Varying a nanobody against a TLP18.3/Psb32/MOLO-1 phosphatase superfamily protein

The target, a TLP18.3/Psb32/MOLO-1 phosphatase superfamily protein or one domain of it: MGLFDFSTGKSDDADPGATRRKPVQSPLTLIMTIRSSEDFEALNARIQEIQSAPPEQNPIWIALDKLRIVHFARFVFLENNTKLAIITTYDGSFDDYLNEFIDEIGDIFNALLEHMEGAPPLPVQRNRSQFREYVKANDLGGIEPFYSAYPSATVLDIQAALTDG

The starting nanobody, numbered sequentially along its chain: QVQLQESGGGLVQAGGSLRLSCAASGSDLNIFAMGWYRQAPGKEREFVAAIFSDGSTKYADSVKGRFTISRDNAKNTVYLQMNSLKPEDTAVYYCAVTDLGGGIRVYWGQGTQVTVSS

All structures and binding outcomes here are computational estimates, and none has been measured.

There is reason to expect that Met34His, Ala50Arg and Val97Asn together make binding much weaker. The original residues, in CDR1, CDR2 and CDR3 respectively, only graze the target's loop at Glu56 and Gln57. The variant has no reliable pose, so its contacts are unknown, but polar replacements may disturb the nanobody's own packing. The starting design remains the parent, on which further edits are made.

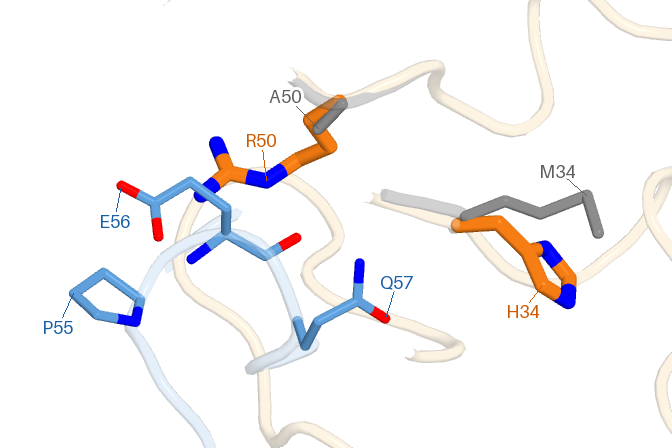
Ala50Arg and Met34His on the parent's pose near target Glu56 and Gln57, with old side chains gray, new ones orange and target residues blue. Each close-up shows one of several predicted models, with close polar atoms joined by dashes; the description keeps to bonds found in a majority of the models.

For Phe32Gln, Ala50Glu and Ile104Val, the verdict is likely much worse binding. In the parent, Phe32 rests against target Pro59 and Ile62, and Ile104 against target Ile50, Pro59 and Ile108. Glutamine would cover this nonpolar surface poorly, and glutamate would bring a like charge near target Glu56, though neither effect is isolated.

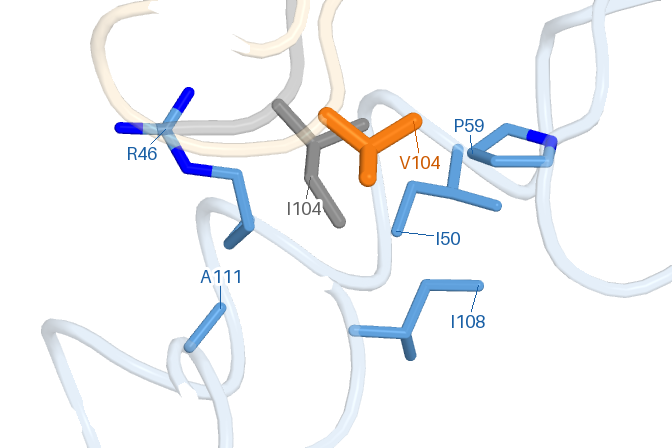
Ile104Val on the parent's pose, with target Ile50, Pro59 and Ile108.

Ala33Leu, Met34Tyr and Ile104Tyr, compared with the parent, produce far looser predicted binding. All enlarge a side chain, two beside target Gln57 and one in the hydrophobic patch around target Ile50. Crowding is plausible, but there is no dependable model to confirm it.

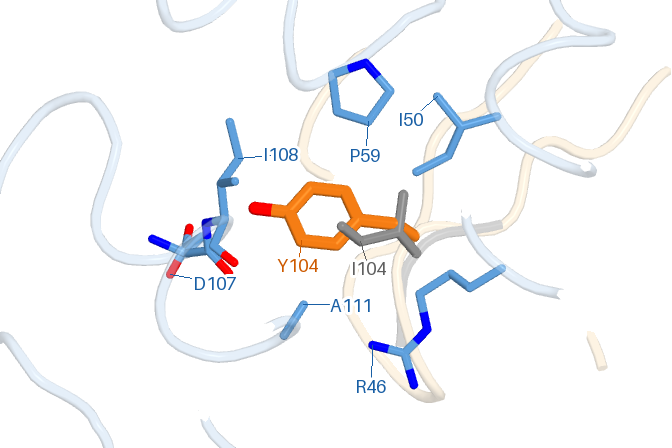
Ile104Tyr among target Arg46, Ile50, Pro59 and Ile108.

With Gly35Ser, Val97Ile and Arg105Gly, the binder is predicted to grip the target far worse. The parent's Arg105 lies along target Arg46 and Glu49 and forms a salt bridge with the latter. Glycine cannot make that bridge and may loosen CDR3, while the other edits add bulk near target Gln57.

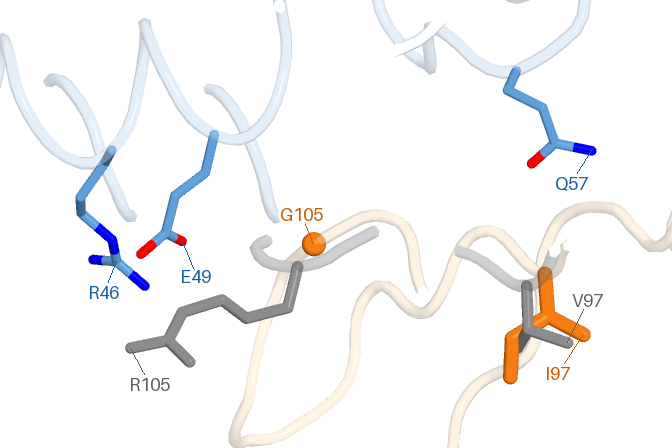
Arg105Gly and Val97Ile with target Arg46, Glu49 and Gln57.

Carrying Lys58Gln, Val97Ile and Thr98Ile, the binder forms a modelled interaction much weaker than the parent's. Its Thr98 originally hydrogen-bonds to target Gln57 and touches Pro59. Isoleucine is larger and lacks the hydroxyl, and glutamine removes a positive charge near target Glu56. Their separate costs are unknown.

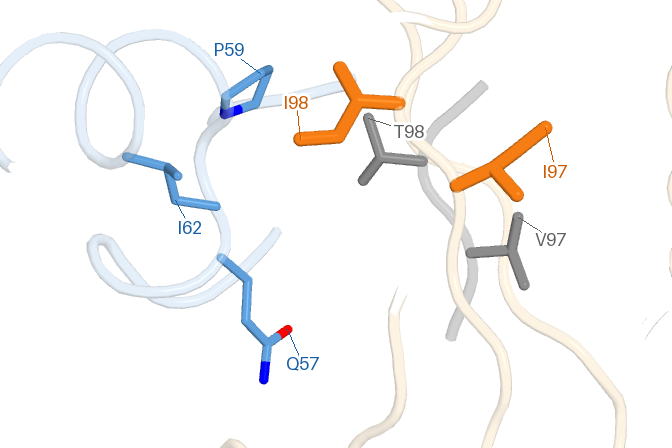
Thr98Ile and Val97Ile with target Gln57, Pro59 and Ile62.

Gly35Arg, Asp54Tyr and Lys58Tyr greatly weaken predicted binding. Tyrosine cannot replace the salt bridge between the parent's Asp54 and target Lys66, and arginine may not fit where glycine sits beside target Gln57. Like those before it, this variant yields no trustworthy pose and is dropped.

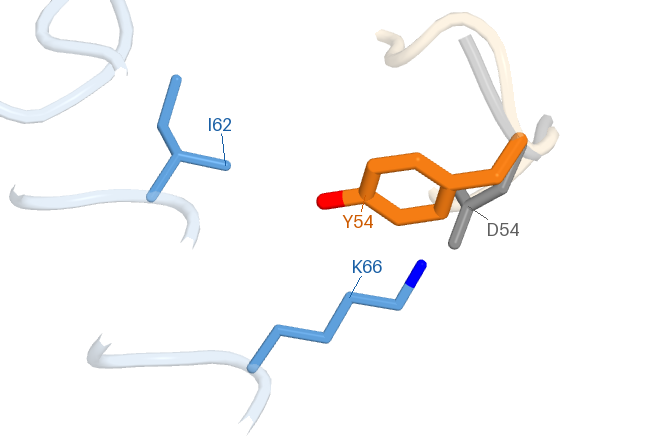
Asp54Tyr on the parent's pose, with target Ile62 and Lys66.

There is reason to expect that Gly103Phe and Ile104Val, both in CDR3, make binding stronger. Glycine has no lasting contact, whereas the phenylalanine lies against target Arg46, Glu49, Ile50, Ile108 and Ala111. Valine keeps its predecessor's contacts with target Ile50 and Pro59, and its backbone hydrogen bond moves from Arg46 to Glu49. The ring probably buries more nonpolar surface, perhaps helped by a smaller neighbor. Elsewhere, binder Lys58 gains a salt bridge with target Asp65. This variant becomes the parent.

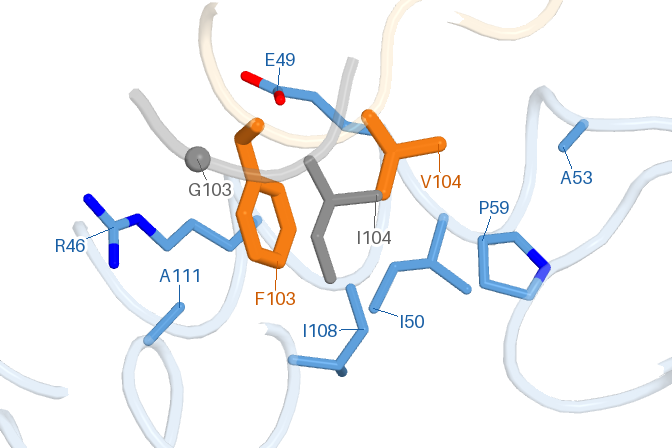
Ile104Val and Gly103Phe with target Arg46, Glu49, Ile50, Ile108 and Ala111.

For Ala33Ser and Phe52Ile, the short answer is likely worse binding. Serine adds hydrogen bonding to target Gln57 where alanine merely touches it, although binder Thr98 loses a hydrogen bond to the same residue. Isoleucine still meets target Ile62, but may cover it less well than the aromatic ring. New hydrogen bonds do not guarantee a gain, and the parent stays.

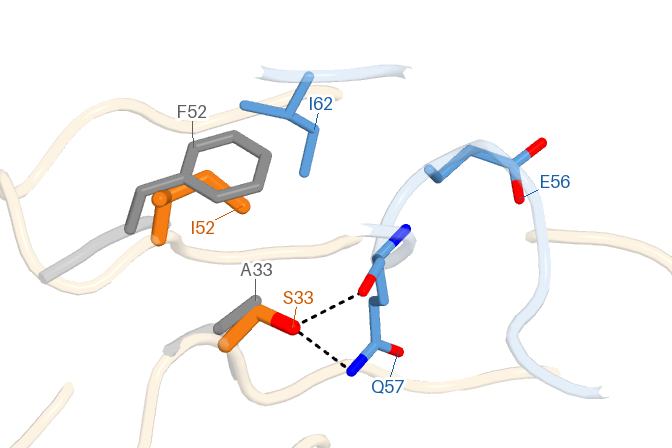
Ala33Ser and Phe52Ile with target Glu56, Gln57 and Ile62.

Gly35Asn, Ala96Gln and Thr98Ser produce far looser computed binding than the parent's. All three binder positions adjoin target Gln57, to which Ala96 and Thr98 are hydrogen-bonded. No convincing pose emerges, but asparagine and glutamine may fill space that Gln57 needs.

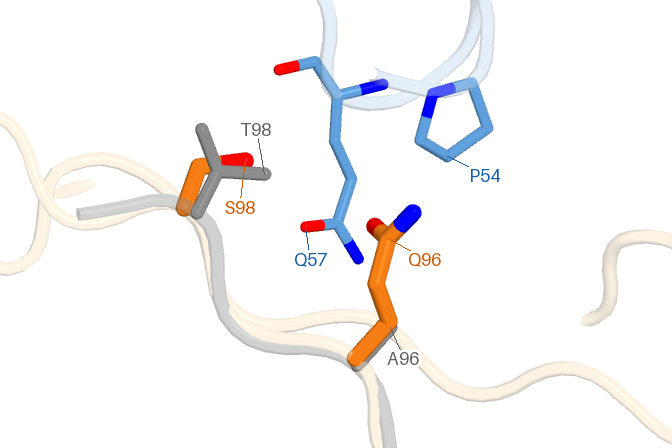
Thr98Ser and Ala96Gln on the parent's pose, with target Pro54 and Gln57.

With Ala33Ser, Ser53Lys and Thr98Val, the binder is expected to grip the target better. Serine again hydrogen-bonds to target Gln57, and lysine gives a previously idle CDR2 position a salt bridge with target Asp107. Valine gives up threonine's hydrogen bonds to Gln57 and rests on target Pro59. The edits plausibly divide the work, with serine serving the polar amide and valine the nonpolar ring. Although the Lys58 salt bridge and the contact of Phe103 with target Arg46 are lost, this variant becomes the parent.

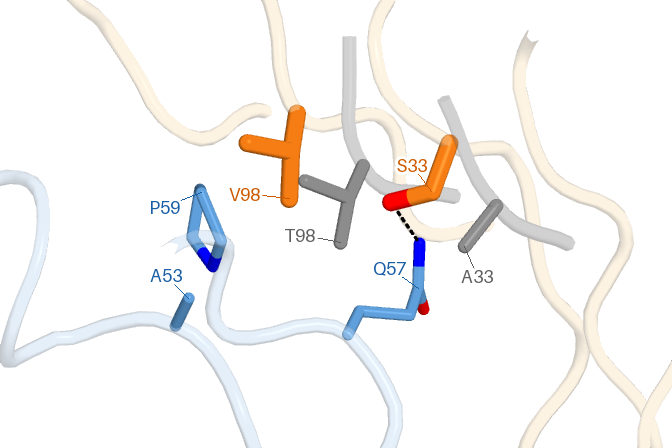
Thr98Val and Ala33Ser with target Ala53, Gln57 and Pro59.

Carrying the reversions Ser33Ala, Val98Thr and Val104Ile, the binder forms a weaker predicted interaction than the parent does. Threonine recovers its hydrogen bonds to target Gln57, while binder positions 33, 37 and 96 lose theirs. Isoleucine adds target Ala111 to valine's contacts with Arg46 and Ile50. Since the binder retains Lys53 and Phe103, the parent's Ser33, Val98 and Val104 appear to matter as a group, and they are kept.

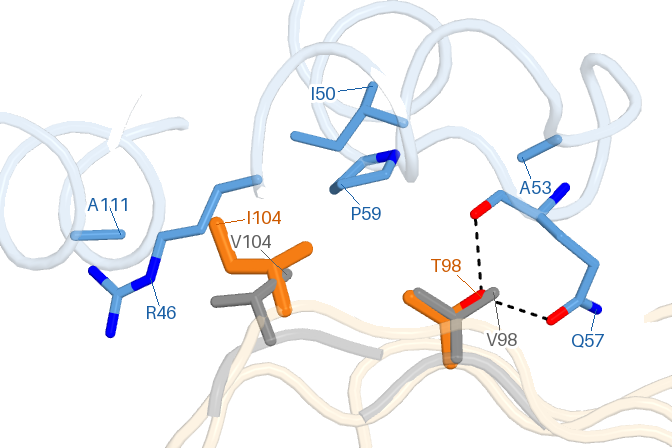
Val104Ile and Val98Thr with target Arg46, Ile50, Gln57, Pro59 and Ala111.

Asn30Leu, Val104Thr and Arg105Leu sharply weaken modelled binding. The leucines can make neither Asn30's hydrogen bond to target Asp107 nor Arg105's salt bridge with target Glu49, and threonine would put a hydroxyl by target Ile50. Each edit seems to mismatch the polarity of the facing surface, though no pose is secure enough to check.

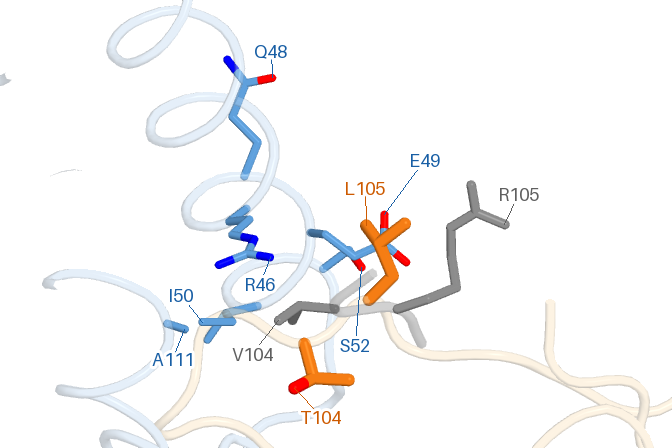
Val104Thr and Arg105Leu on the parent's pose, with target Arg46, Glu49 and Ile50.

There is reason to expect that Phe52Tyr, Val98Ile and Arg105Met make binding much weaker. Methionine preserves much of arginine's reach but lacks the charge that pairs with target Glu49. The other edits add a hydroxyl near target Ile62 and bulk against target Pro59, so the missing charge is only one possible cause.

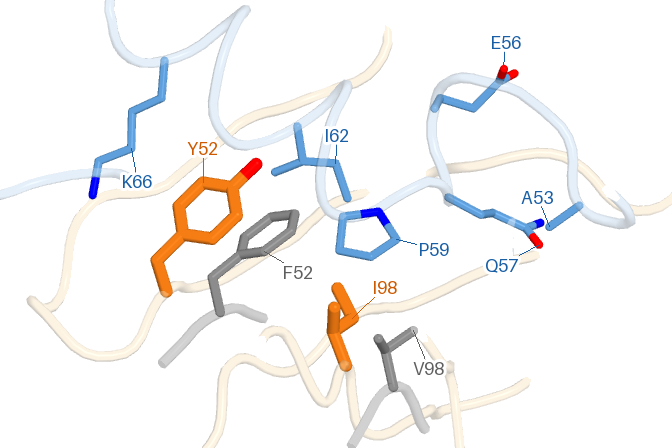
Phe52Tyr and Val98Ile with target Gln57, Pro59 and Ile62.

For Leu100Val and Arg105Leu, the outlook is likely much worse binding. The parent's Leu100 spans target Pro59 and Asp107, a reach that valine may lack. The salt bridge to target Glu49 is again sacrificed. Every replacement of binder Arg105 has accompanied a large predicted loss, though always alongside other edits.

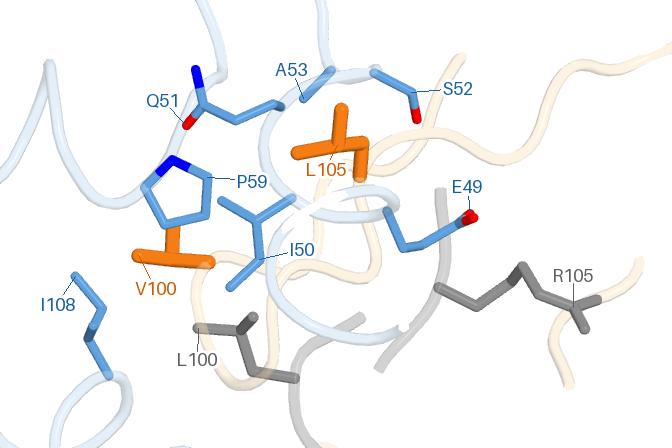
Leu100Val and Arg105Leu on the parent's pose, with target Glu49, Ile50 and Pro59.

Phe32Asp and Ser33Leu, set against the parent, produce far looser predicted binding. Aspartate would place a charge where the ring covers target Pro59 and Ile62, and leucine would replace the hydrogen bond to target Gln57 with bulk. This echoes the earlier variants with a polar residue at binder position 32 or leucine at 33.

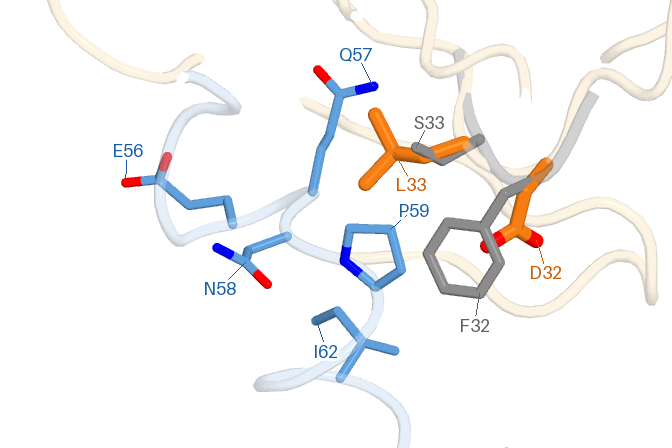
Phe32Asp and Ser33Leu on the parent's pose, with target Gln57, Pro59 and Ile62.

With Gly35Asn and Leu100Val, the binder is computed to grip the target far worse, even with its Arg105 intact. Asparagine may crowd target Gln57, and valine may draw away from target Pro59 and Asp107. Each edit has appeared in another poor variant, but neither is tested alone.

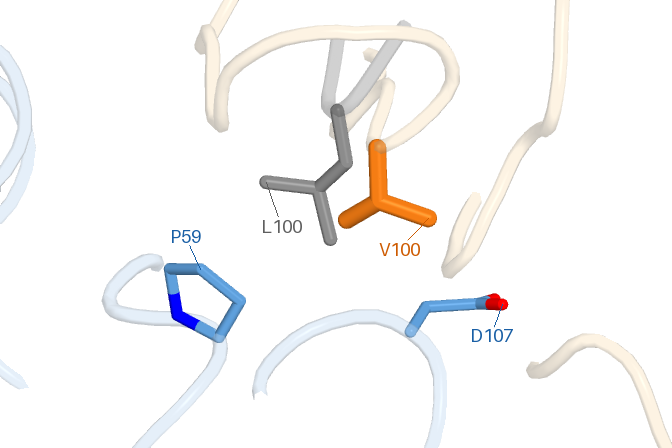
Leu100Val with target Pro59 and Asp107.

Carrying Ser56Gly and Val106Arg, the binder forms a predicted interaction far weaker than the parent's. Glycine removes the hydroxyl of Ser56, which hydrogen-bonds to target Lys66. The parent's Val106 nestles against target Glu49 and Ala53, with a backbone hydrogen bond to Glu49. Arginine might be too long for this site despite the nearby acid, although without a credible pose that remains conjecture.

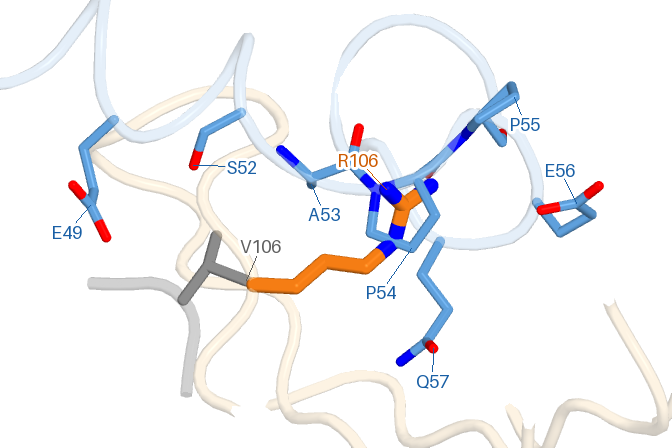
Val106Arg on the parent's pose, with target Glu49, Ala53 and Glu56.

The best design overall is the standing parent, which carries Ala33Ser, Ser53Lys, Thr98Val, Gly103Phe and Ile104Val. It is predicted to bind far better than the starting design, with a confidently modelled interface.

Its sequence: QVQLQESGGGLVQAGGSLRLSCAASGSDLNIFSMGWYRQAPGKEREFVAAIFKDGSTKYADSVKGRFTISRDNAKNTVYLQMNSLKPEDTAVYYCAVVDLGGFVRVYWGQGTQVTVSS

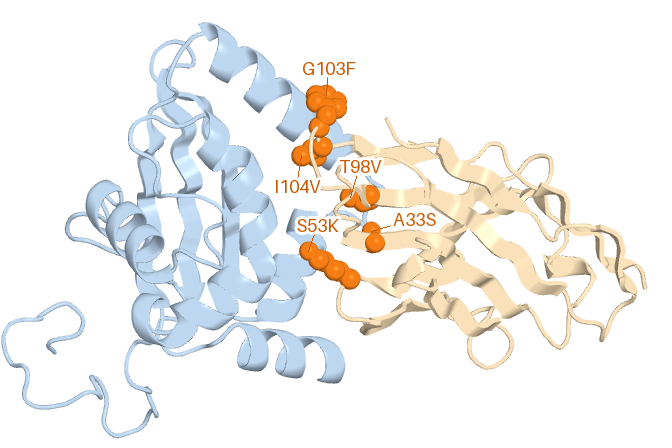
The final complex, with the target pale blue, the binder pale orange and the side chains that differ from the start as orange spheres.

The predictions favor a binder that covers the target's Ile50, Pro59 and Ile62 with nonpolar side chains: phenylalanine at 32 and 52, leucine at 100, and compact valines at 98 and 104. Binder Val106 meets target Ala53, and the framework aromatics Tyr37, Phe47 and Trp108 line the target loop at Pro54 and Glu56. Phenylalanine at 103 arrives with a predicted gain but has no steady contact in the final model, so its role is less certain.

Around target Gln57, the predictions favor small binder residues, namely Ser33, Gly35, Ala50 and Ala96, with hydrogen bonds from Ser33, Tyr37 and the Ala96 backbone. At the rim they favor complementary charges and polar groups: binder Arg105 for target Glu49, Lys53 and Asn30 for target Asp107, and Asp54 and Ser56 for target Lys66. They disfavor bulk around Gln57, polar groups on the hydrophobic patch and removal of the Arg105 or Asp54 charge, with the caution that every one of these preferences is inferred from edits made in combination.